Target, an AhpD family alkylhydroperoxidase from Actinomycetospora (possibly one domain of it): MTTSIALEPRMPNPAAILPGVGEAIGGLIAATRAGGLPEPLLALVHLRVSLINGCASCVHGGTVEARAQGETDDRLATVGVWREAPWFTDEERVALELAEHVTRLADAGDAVPDALWSEVVRVFDEPARAALLLWIAVVNLFNRCNAPIRHVAGSGW

Starting binder, a nanobody: EVQLVESGGGLVQAGGSLRLSCAASGSISGSIEMRWYRQAPGKQRELVASIGMFGGINYVDSVKGRFTISRDNAENTLYLQMNSLKPEDTAVYYCWDKRFGKDGTEYWGQGTQVTVSS

Backbone model:
């Protein structure tokens, strides 16, 4: 077996340093779960956002979790390019599209166009929409805590 | 800080069933992973079952098809349904919970004894 390169994070995750961060994150996860979204959907959204933001530890951890949940290699390999992958449901495709737009808010003046929002309303009821928006935000929080400090994939959450 | 208390252990004949509960002193909705471990006398503690942040479930091979892990966030309780029990399932069963946070974010219960007689 070839030894991989040695990688070190710049510092521990802010949640490991600042008191109260872990409890706050736990509360946000709990609030997300209250919206009734299927856990496989939350896992796909987590992966899509983490790929956009380039968070290696998030992508690896999310992939391990999704596989344990029963996700297939084809779905995992193509979640970043879901538009031309025929094995995502209508609900999953709408959630993945919303996740891209909400993650890239600063990149467009009308980041979530009315046509996309109409699809979100068609597919998800109000508690589910709230949970989906919150989850996208929470995953962006994870990415912004992990990626800048170079948290290493495979180190755990 | 979360405290975990297991219950539901006891003496049961081979082929029988038990349901273990792990009651948490606080919300389990924010947990990133929960597990059941077991330790037989003179043996190392071993993973039995786990449920992850997105509900991904794993079992050790020796219990697949017989045991079911589940969690009830409203009740703040983790469960282990154990069916078709065998004498080799005899052990102290421990609940384990992992959270985001500072050092010491892994929490263990005190354990509950399961004894399976032939």
């Amino acid at each position: 077996m070839t030894t991989s390169i040695a990688l070190e994070p710049r510092m521990p995750n802010p949640a490991a340093i600042l008191p109260g961060v872990g409890e706050a994150i736990g509360g946000l996860i709990a609030a997300t779960r209250a919206g009734g979204l299927p856990e496989p959907l939350l896992a796909l959204v987590h992966l899509r956002v983490s790929l956009i933001n380039g968070c290696a530890s998030c992508v690896h951890g999310g992939t391990v979790e999704a596989r344990a949940q029963g996700e297939t290699d084809d779905r995992l390999a193509t979640v970043g390019v879901w538009r031309e992958a025929p094995w995502f449901t209508d609900e999953e495709r709408v959630a993945l599209e919303l996740a891209e737009h909400v993650t890239r808010l600063a990149d467009a003046g009308d980041a979530v166009p009315d046509a996309l929002w109409s699809e979100v309303v068609r597919v998800f009821d109000e508690p589910a929409r709230a949970a989906l928006l919150l989850w996208i935000a929470v995953v962006n929080l994870f990415n912004r805590c992990n990626a800048p400090i170079r948290h290493v994939a495979g180190s755990g959450w | 800080e979360v405290q975990l208390v297991e219950s539901g252990g006891g003496l049961v004949q081979a082929g029988g069933s038990l349901r273990l509960s792990c009651a948490a002193s606080g919300s389990i909705s924010g947990s990133i992973e929960m597990r059941w471990y077991r330790q037989a006398p003179g043996k190392q503690r071993e993973l039995v079952a786990s449920i992850g942040m997105f509900g991904g479930i794993n079992y050790v091979d020796s219990v697949k098809g017989r045991f079911t892990i589940s969690r009830d966030n409203a009740e703040n309780t983790l469960y282990l349904q154990m069916n078709s029990l065998k004498p080799e399932d005899t052990a102290v069963y421990y609940c384990w919970d992992k959270r985001f946070g500072k050092d010491g974010t892994e929490y263990w219960g005190q354990g509950t004894q399961v004894t399976v007689s032939s």

Residues are numbered sequentially along each chain, so the nanobody positions do not follow an antibody numbering scheme.

The site on the target is mostly helical. It mixes greasy surface, such as the target's I25, L42, A43 and W135, with charged residues R33, E39 and E65, and the target's W157 lies in a loop at its edge. The binder's first loop approaches A30 and R33. In its second loop, F54 rests on L42, A43, H46, E65 and W135, while in the third, F100 meets G22, I25, I29 and W157.

Everything below is computed: a structure prediction model supplied both the poses and the rankings, and no binding was measured. Each trial is compared with the baseline, the best design up to that point.

### Trial 1: F54Y

The mutation was F to Y at position 54, in the second loop. It is predicted to stabilize the complex, and it became the baseline. The ring kept its place over the target's L42, A43, H46, E65 and W135. The phenylalanine's backbone hydrogen bonds to E65 and Q69 gave way to a hydrogen bond between the tyrosine and H46. A likely reason is that tyrosine adds a polar group while staying aromatic.

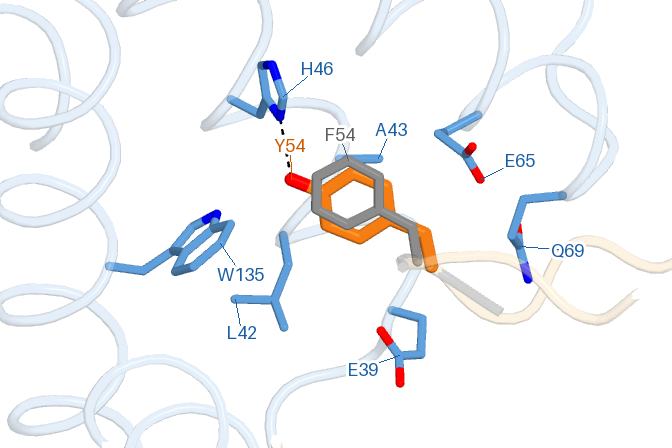
F54Y in close-up, with the old side chain gray, the new one orange and target residues including L42, H46, E65 and W135 blue. Only one of the repeated predictions is pictured each time, with dashes for its possible hydrogen bonds; only those that persist from model to model count as bonds in the text.

### Trial 2: F100W

Here F became W at position 100, in the third loop. The variant ranked higher and was carried forward. The phenylalanine had touched the target's G22, I25, I29, F142 and W157; the tryptophan held I25 and F142 and reached N13, A15, V21 and C145. Its larger aromatic surface probably suits this largely nonpolar pocket.

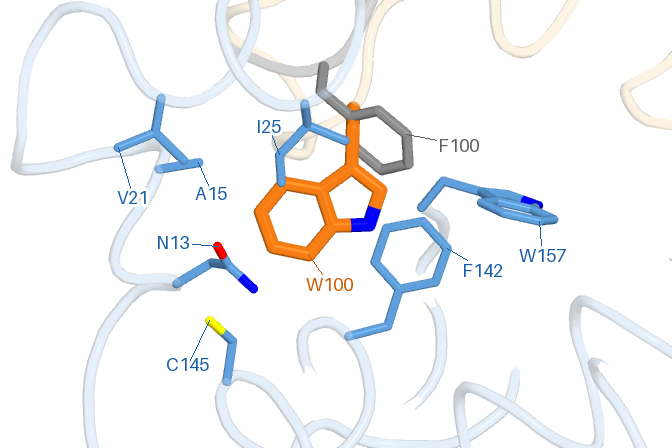
F100W in close-up, beside target residues including A15, V21, I25 and F142.

### Trial 3: W100Q

The same position was changed again, this time from W to Q. The variant ranked lower, and the baseline stood. The predicted pose itself shifted, leaving Q100 against the target's V64 and none of the tryptophan's former partners. Glutamine is polar and has no ring, so it was probably a poor substitute in a greasy pocket.

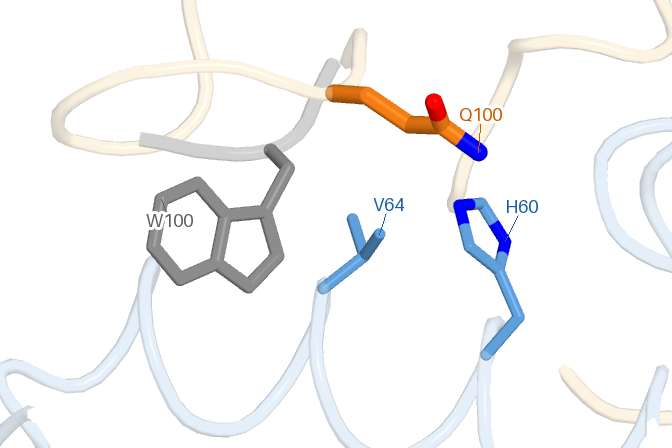
W100Q, with the old binder laid onto the new pose and the target's H60 and V64 drawn.

### Trial 4: S29W and Y54N

Two mutations came together: S to W at position 29, in the first loop, and Y to N at position 54. The pair is predicted to destabilize the complex severely, so neither was kept. In the baseline, S29 sat against the target's A30 with a backbone hydrogen bond to R33, and Y54 covered L42, A43 and W135. The model could not place the variant reliably, so there are no new contacts to explain the drop, and the pair alone cannot show which mutation mattered more.

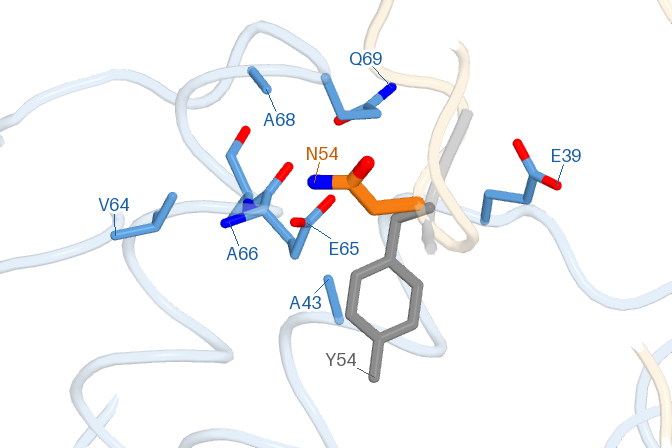
S29W and Y54N, seen near position 54, with the variant laid onto the earlier design's pose and target residues including A43, E65 and Q69 drawn.

### Trial 5: S27I and S29A

Two first-loop serines changed at once: S to I at position 27 and S to A at position 29. The double variant ranked higher and became the baseline. Its local contacts hardly moved. Residue 27 still only grazed the target's A30, and residue 29 still touched A30 and kept its backbone hydrogen bond to R33. Elsewhere, Y54 gained contact with W157, and K102 gained a hydrogen bond to S57. Trading two polar side chains for nonpolar ones beside an alanine may have helped, but the credit cannot be divided.

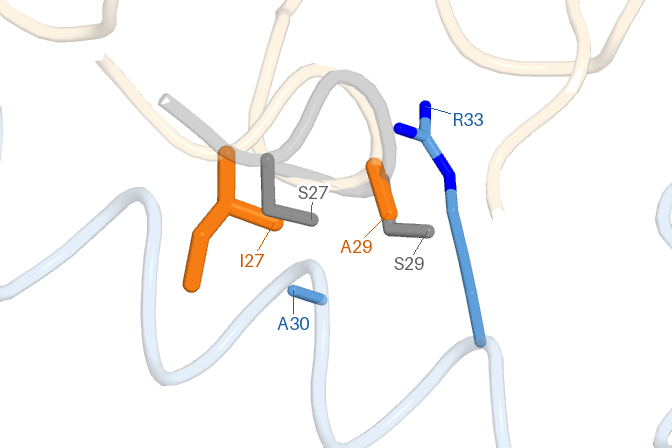
S27I and S29A in close-up, near the target's A30 and R33.

### Trial 6: W100F

Position 100 went from W to F, now in the improved background. The variant ranked lower and was set aside. F100 still met the target's A15, I25, F142 and C145, and it added N146, but it gave up N13, V21 and W157. The smaller ring probably covers less of the pocket, which agrees with the gain predicted when the opposite swap was made.

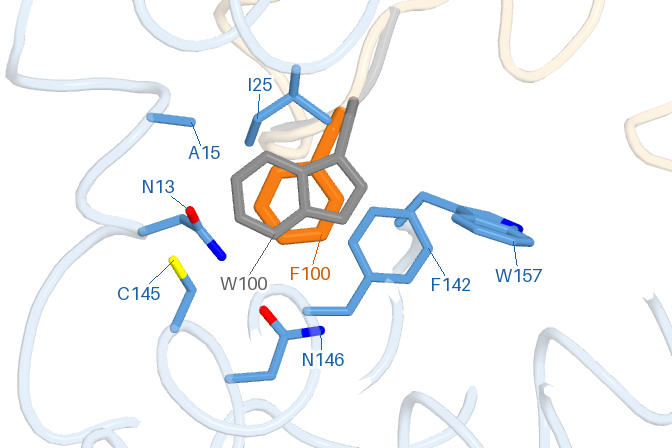
W100F in close-up, with target residues including A15, I25, F142 and W157.

### Trial 7: S31E and K102F

This pair joined S to E at position 31, in the first loop, with K to F at position 102, in the third. It ranked far lower, and the baseline was unchanged. E31 kept the backbone hydrogen bond to the target's R33. F102 stayed near N13 and H151 but lost the lysine's hydrogen bonds to S57 and to the backbone of G156. Phenylalanine cannot replace those polar side-chain links, though the pairing leaves each mutation's share unknown.

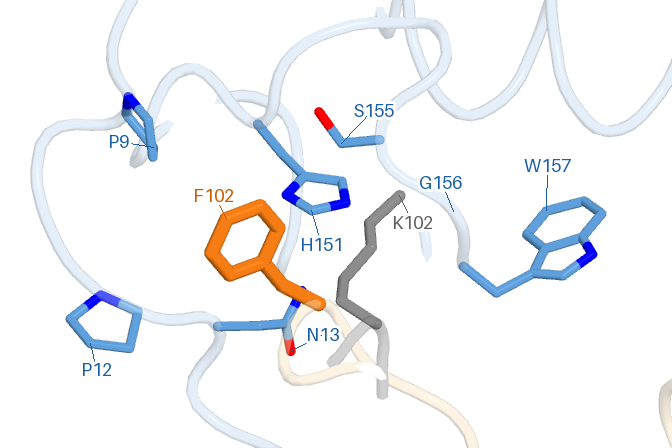
K102F, from the variant that also carries S31E, with target residues including N13, H151, G156 and W157.

### Trial 8: K102G

K was changed to G at position 102, removing the side chain altogether. The outcome was about level with the baseline, which was retained. The lysine's contacts with the target's N13, H151 and G156 disappeared, along with its hydrogen bond to S57, but the backbone-to-backbone hydrogen bond with W157 survived. The binder's K98 also moved in on W157, which may have made up for part of the loss.

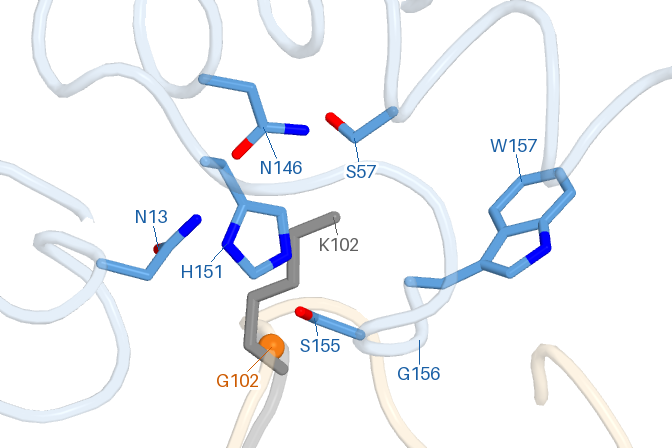
K102G in close-up, with target residues including N13, S57, H151 and W157.

### Trial 9: K102Q

The next mutation at position 102 was K to Q. It made no clear difference to the predicted ranking, so the baseline stayed. Q102 remained against the target's N13, H151 and W157, kept a hydrogen bond to the backbone of G156, and exchanged the one to S57 for one to H151. Glutamine is also polar and flexible, so it could plausibly do much of the lysine's work without the charge.

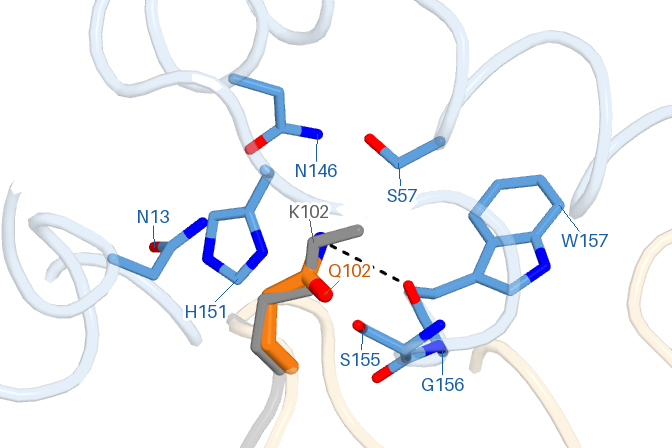
K102Q in close-up, with target residues including S57, H151, G156 and W157.

### Trial 10: G30K and S31H

Two neighbors in the first loop changed together: G to K at position 30 and S to H at position 31. The pair is predicted to destabilize the complex strongly, and it was dropped. G30 had lain loosely beside the target's G26, I29, A30 and R33, while S31 made a backbone hydrogen bond to R33. No trustworthy placement emerged for the variant. A long, positively charged lysine near R33 is a plausible problem, but the two mutations were never separated.

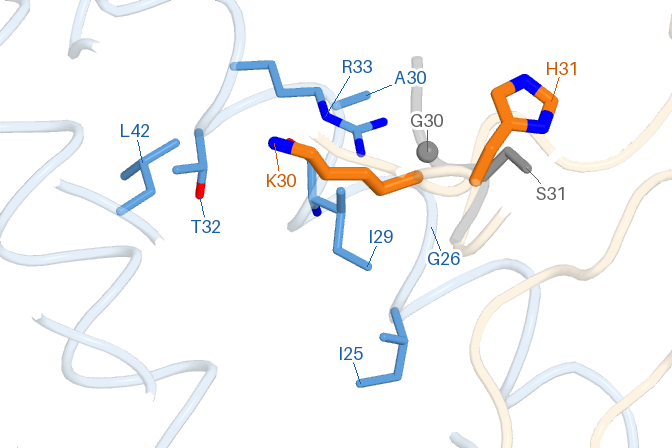
G30K and S31H, with the variant laid onto the earlier design's pose near target residues including G26, A30 and R33.

### Trial 11: K98W

Position 98, in the third loop, went from K to W. The variant ranked lower and was not adopted. W98 made firmer contact with the target's W157, which the lysine had only brushed. Meanwhile the binder's G101 lost its backbone-to-backbone hydrogen bond with W157, and Y54 lost touch with that same residue. The bulky ring may have gained its contact at its neighbors' expense.

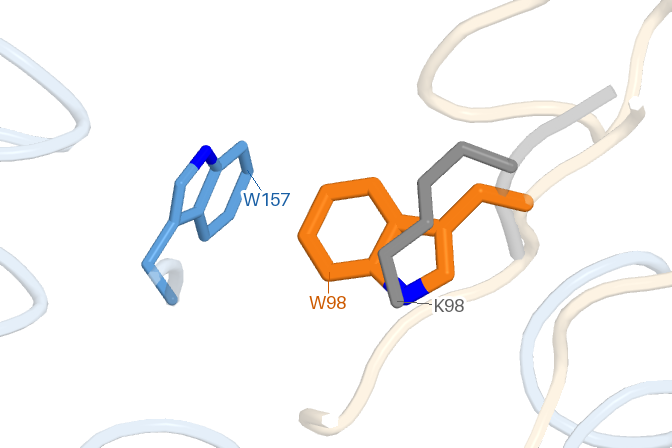
K98W in close-up, beside the target's W157.

### Trial 12: Y54N

Y to N at position 54 returned, this time alone. It ranked far lower, and the baseline held. N54 stayed near the target's E65 and made backbone hydrogen bonds to E65 and Q69, but contact with L42, A43, H46, W135 and W157 was gone. Asparagine is probably too small and polar to cover that surface. This mutation is therefore predicted to be damaging by itself, though S29W's part in the earlier pair remains unknown.

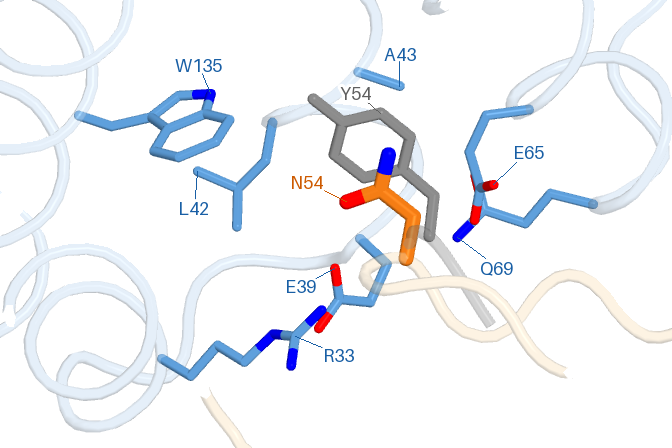
Y54N in close-up, with target residues including L42, A43, E65 and W135.

### Trial 13: I27L

At position 27, I was replaced by L. The two designs ranked about equally, so the baseline was kept. Leucine settled a little more firmly against the target's A30 than isoleucine had. The two side chains are alike in size and greasiness, which fits the flat result at the edge of the interface.

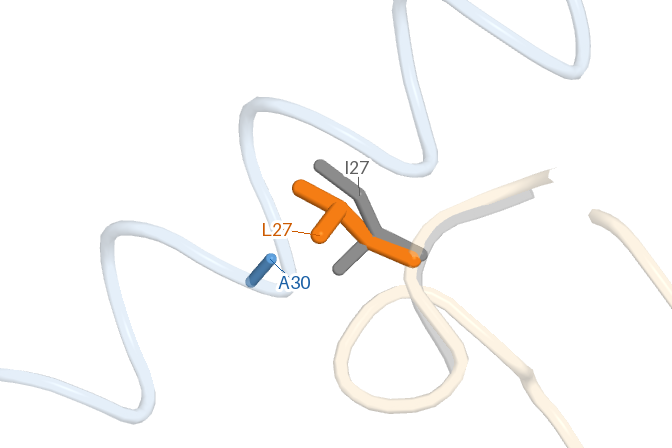
I27L in close-up, near the target's A30.

### Trial 14: S31W and G101I

The next pair was S to W at position 31 and G to I at position 101, in the third loop. It ranked far lower and went no further. In the baseline, S31 made a backbone hydrogen bond to the target's R33, and G101 made one, backbone to backbone, with W157. The variant had no dependable pose, so its contacts cannot explain the fall. Both mutations add considerable bulk, and either could be responsible.

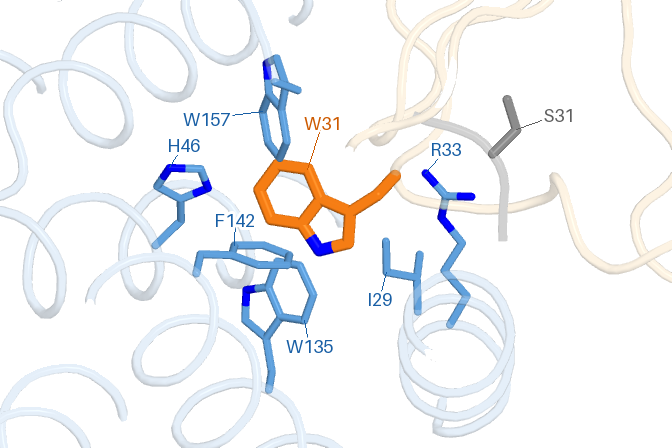
S31W, from the variant that also carries G101I, laid onto the earlier design's pose near target residues including R33, W135 and W157.

### Trial 15: G101N

Position 101 was then changed alone, from G to N. This too is predicted to destabilize the complex by a wide margin, and the baseline stood. N101 touched the target's N13 and A15 and hydrogen-bonded to N13, but the backbone link to W157 was lost. Glycine's lack of a side chain probably matters here, since the new contacts did not make up for the change.

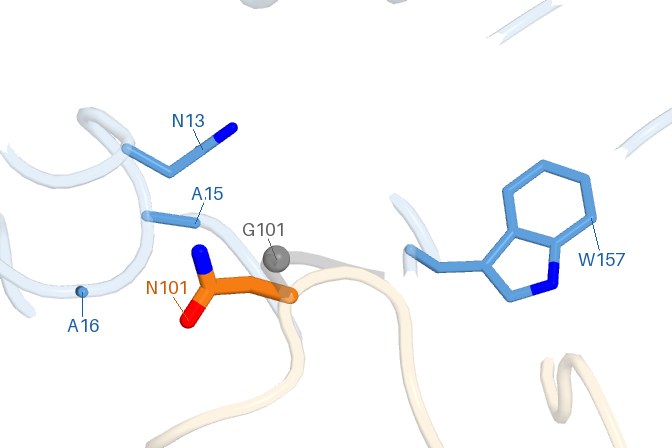
G101N in close-up, with the target's N13, A15, A16 and W157.

### Trial 16: A29Y and S31G

Two first-loop mutations were combined: A to Y at position 29 and S to G at position 31. The variant ranked lower, leaving the baseline in place. Y29 only skimmed the target's G26, G27 and A30, and it lost the backbone hydrogen bond to R33, whereas G31 kept its own. The binder's R71 formed a salt bridge with E39, evidently not enough to compensate. Tyrosine's size may be awkward here, though the pair does not prove it.

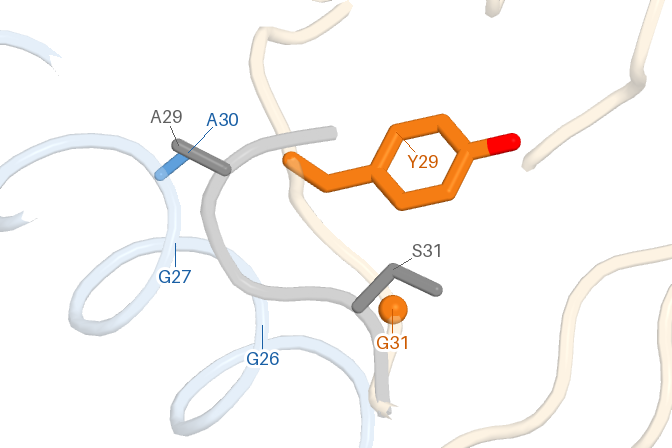
A29Y and S31G, with the old binder laid onto the new pose near the target's G26, G27 and A30.

### Trial 17: A29L

A was changed to L at position 29, with nothing else altered. The variant ranked lower and was not carried forward. L29 had no lasting contact with the target, losing both A30 and the backbone hydrogen bond to R33. The salt bridge between the binder's R71 and E39 appeared again, without rescuing the ranking. Leucine is nonpolar like alanine, so its extra size is the likelier difficulty.

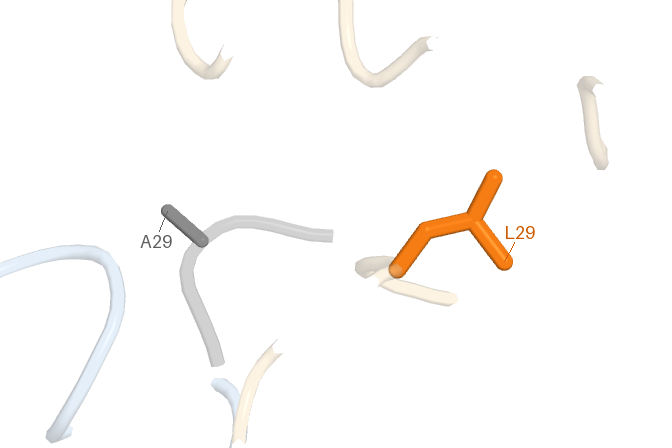
A29L, with the old binder laid onto the new pose and no target residue close enough to be drawn.

### The final design

The best design overall was the one from trial 5, carrying F54Y, F100W, S27I and S29A. It ranked far higher than the starting binder, with a confidently predicted interface.

Final binder: EVQLVESGGGLVQAGGSLRLSCAASGIIAGSIEMRWYRQAPGKQRELVASIGMYGGINYVDSVKGRFTISRDNAENTLYLQMNSLKPEDTAVYYCWDKRWGKDGTEYWGQGTQVTVSS

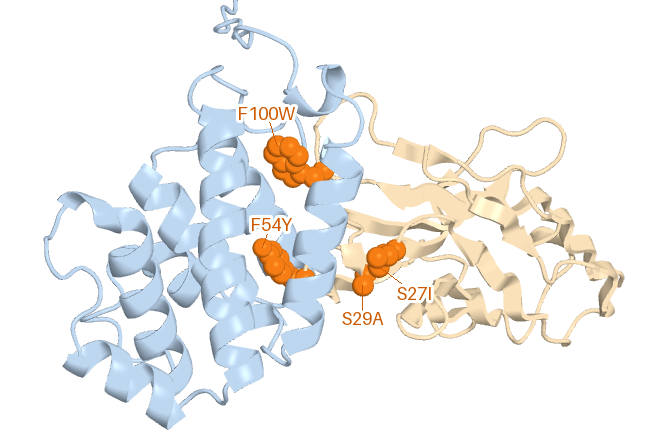
The whole final complex, with the target pale blue, the binder pale orange and the side chains that differ from the start shown as orange spheres.

### What this target wants from a binder

The predictions favor two aromatic anchors. Position 54 wants a ring that can cover the target's L42, A43 and W135, and tyrosine, which also hydrogen-bonds to H46, ranked above phenylalanine; asparagine was severely worse. Position 100 wants the broadest aromatic surface for the pocket around A15, I25 and F142: tryptophan outranked phenylalanine in both backgrounds, and glutamine also fell short.

Around those anchors, small residues matter. Position 101 favors glycine, which keeps a backbone link to W157; asparagine ranked far lower alone, as did isoleucine within a pair. Position 29 favors something small next to A30. Leucine lowered the ranking by itself, and tyrosine did so in a pair, while alanine's benefit over serine was seen only alongside S27I. At position 27, isoleucine and leucine were interchangeable.

Position 102 is forgiving: lysine, glutamine and glycine ranked about the same, while phenylalanine was tested only in a pair that failed badly. At position 98, lysine is preferable to tryptophan, whose added contact came with losses nearby. Positions 30 and 31 call for caution, because their larger replacements appeared only in poorly ranked pairs. The broader lesson is to fill the greasy pockets with aromatic rings, keep the loops slim where their backbones meet R33 and W157, and not assume that one new contact will pay for those it displaces.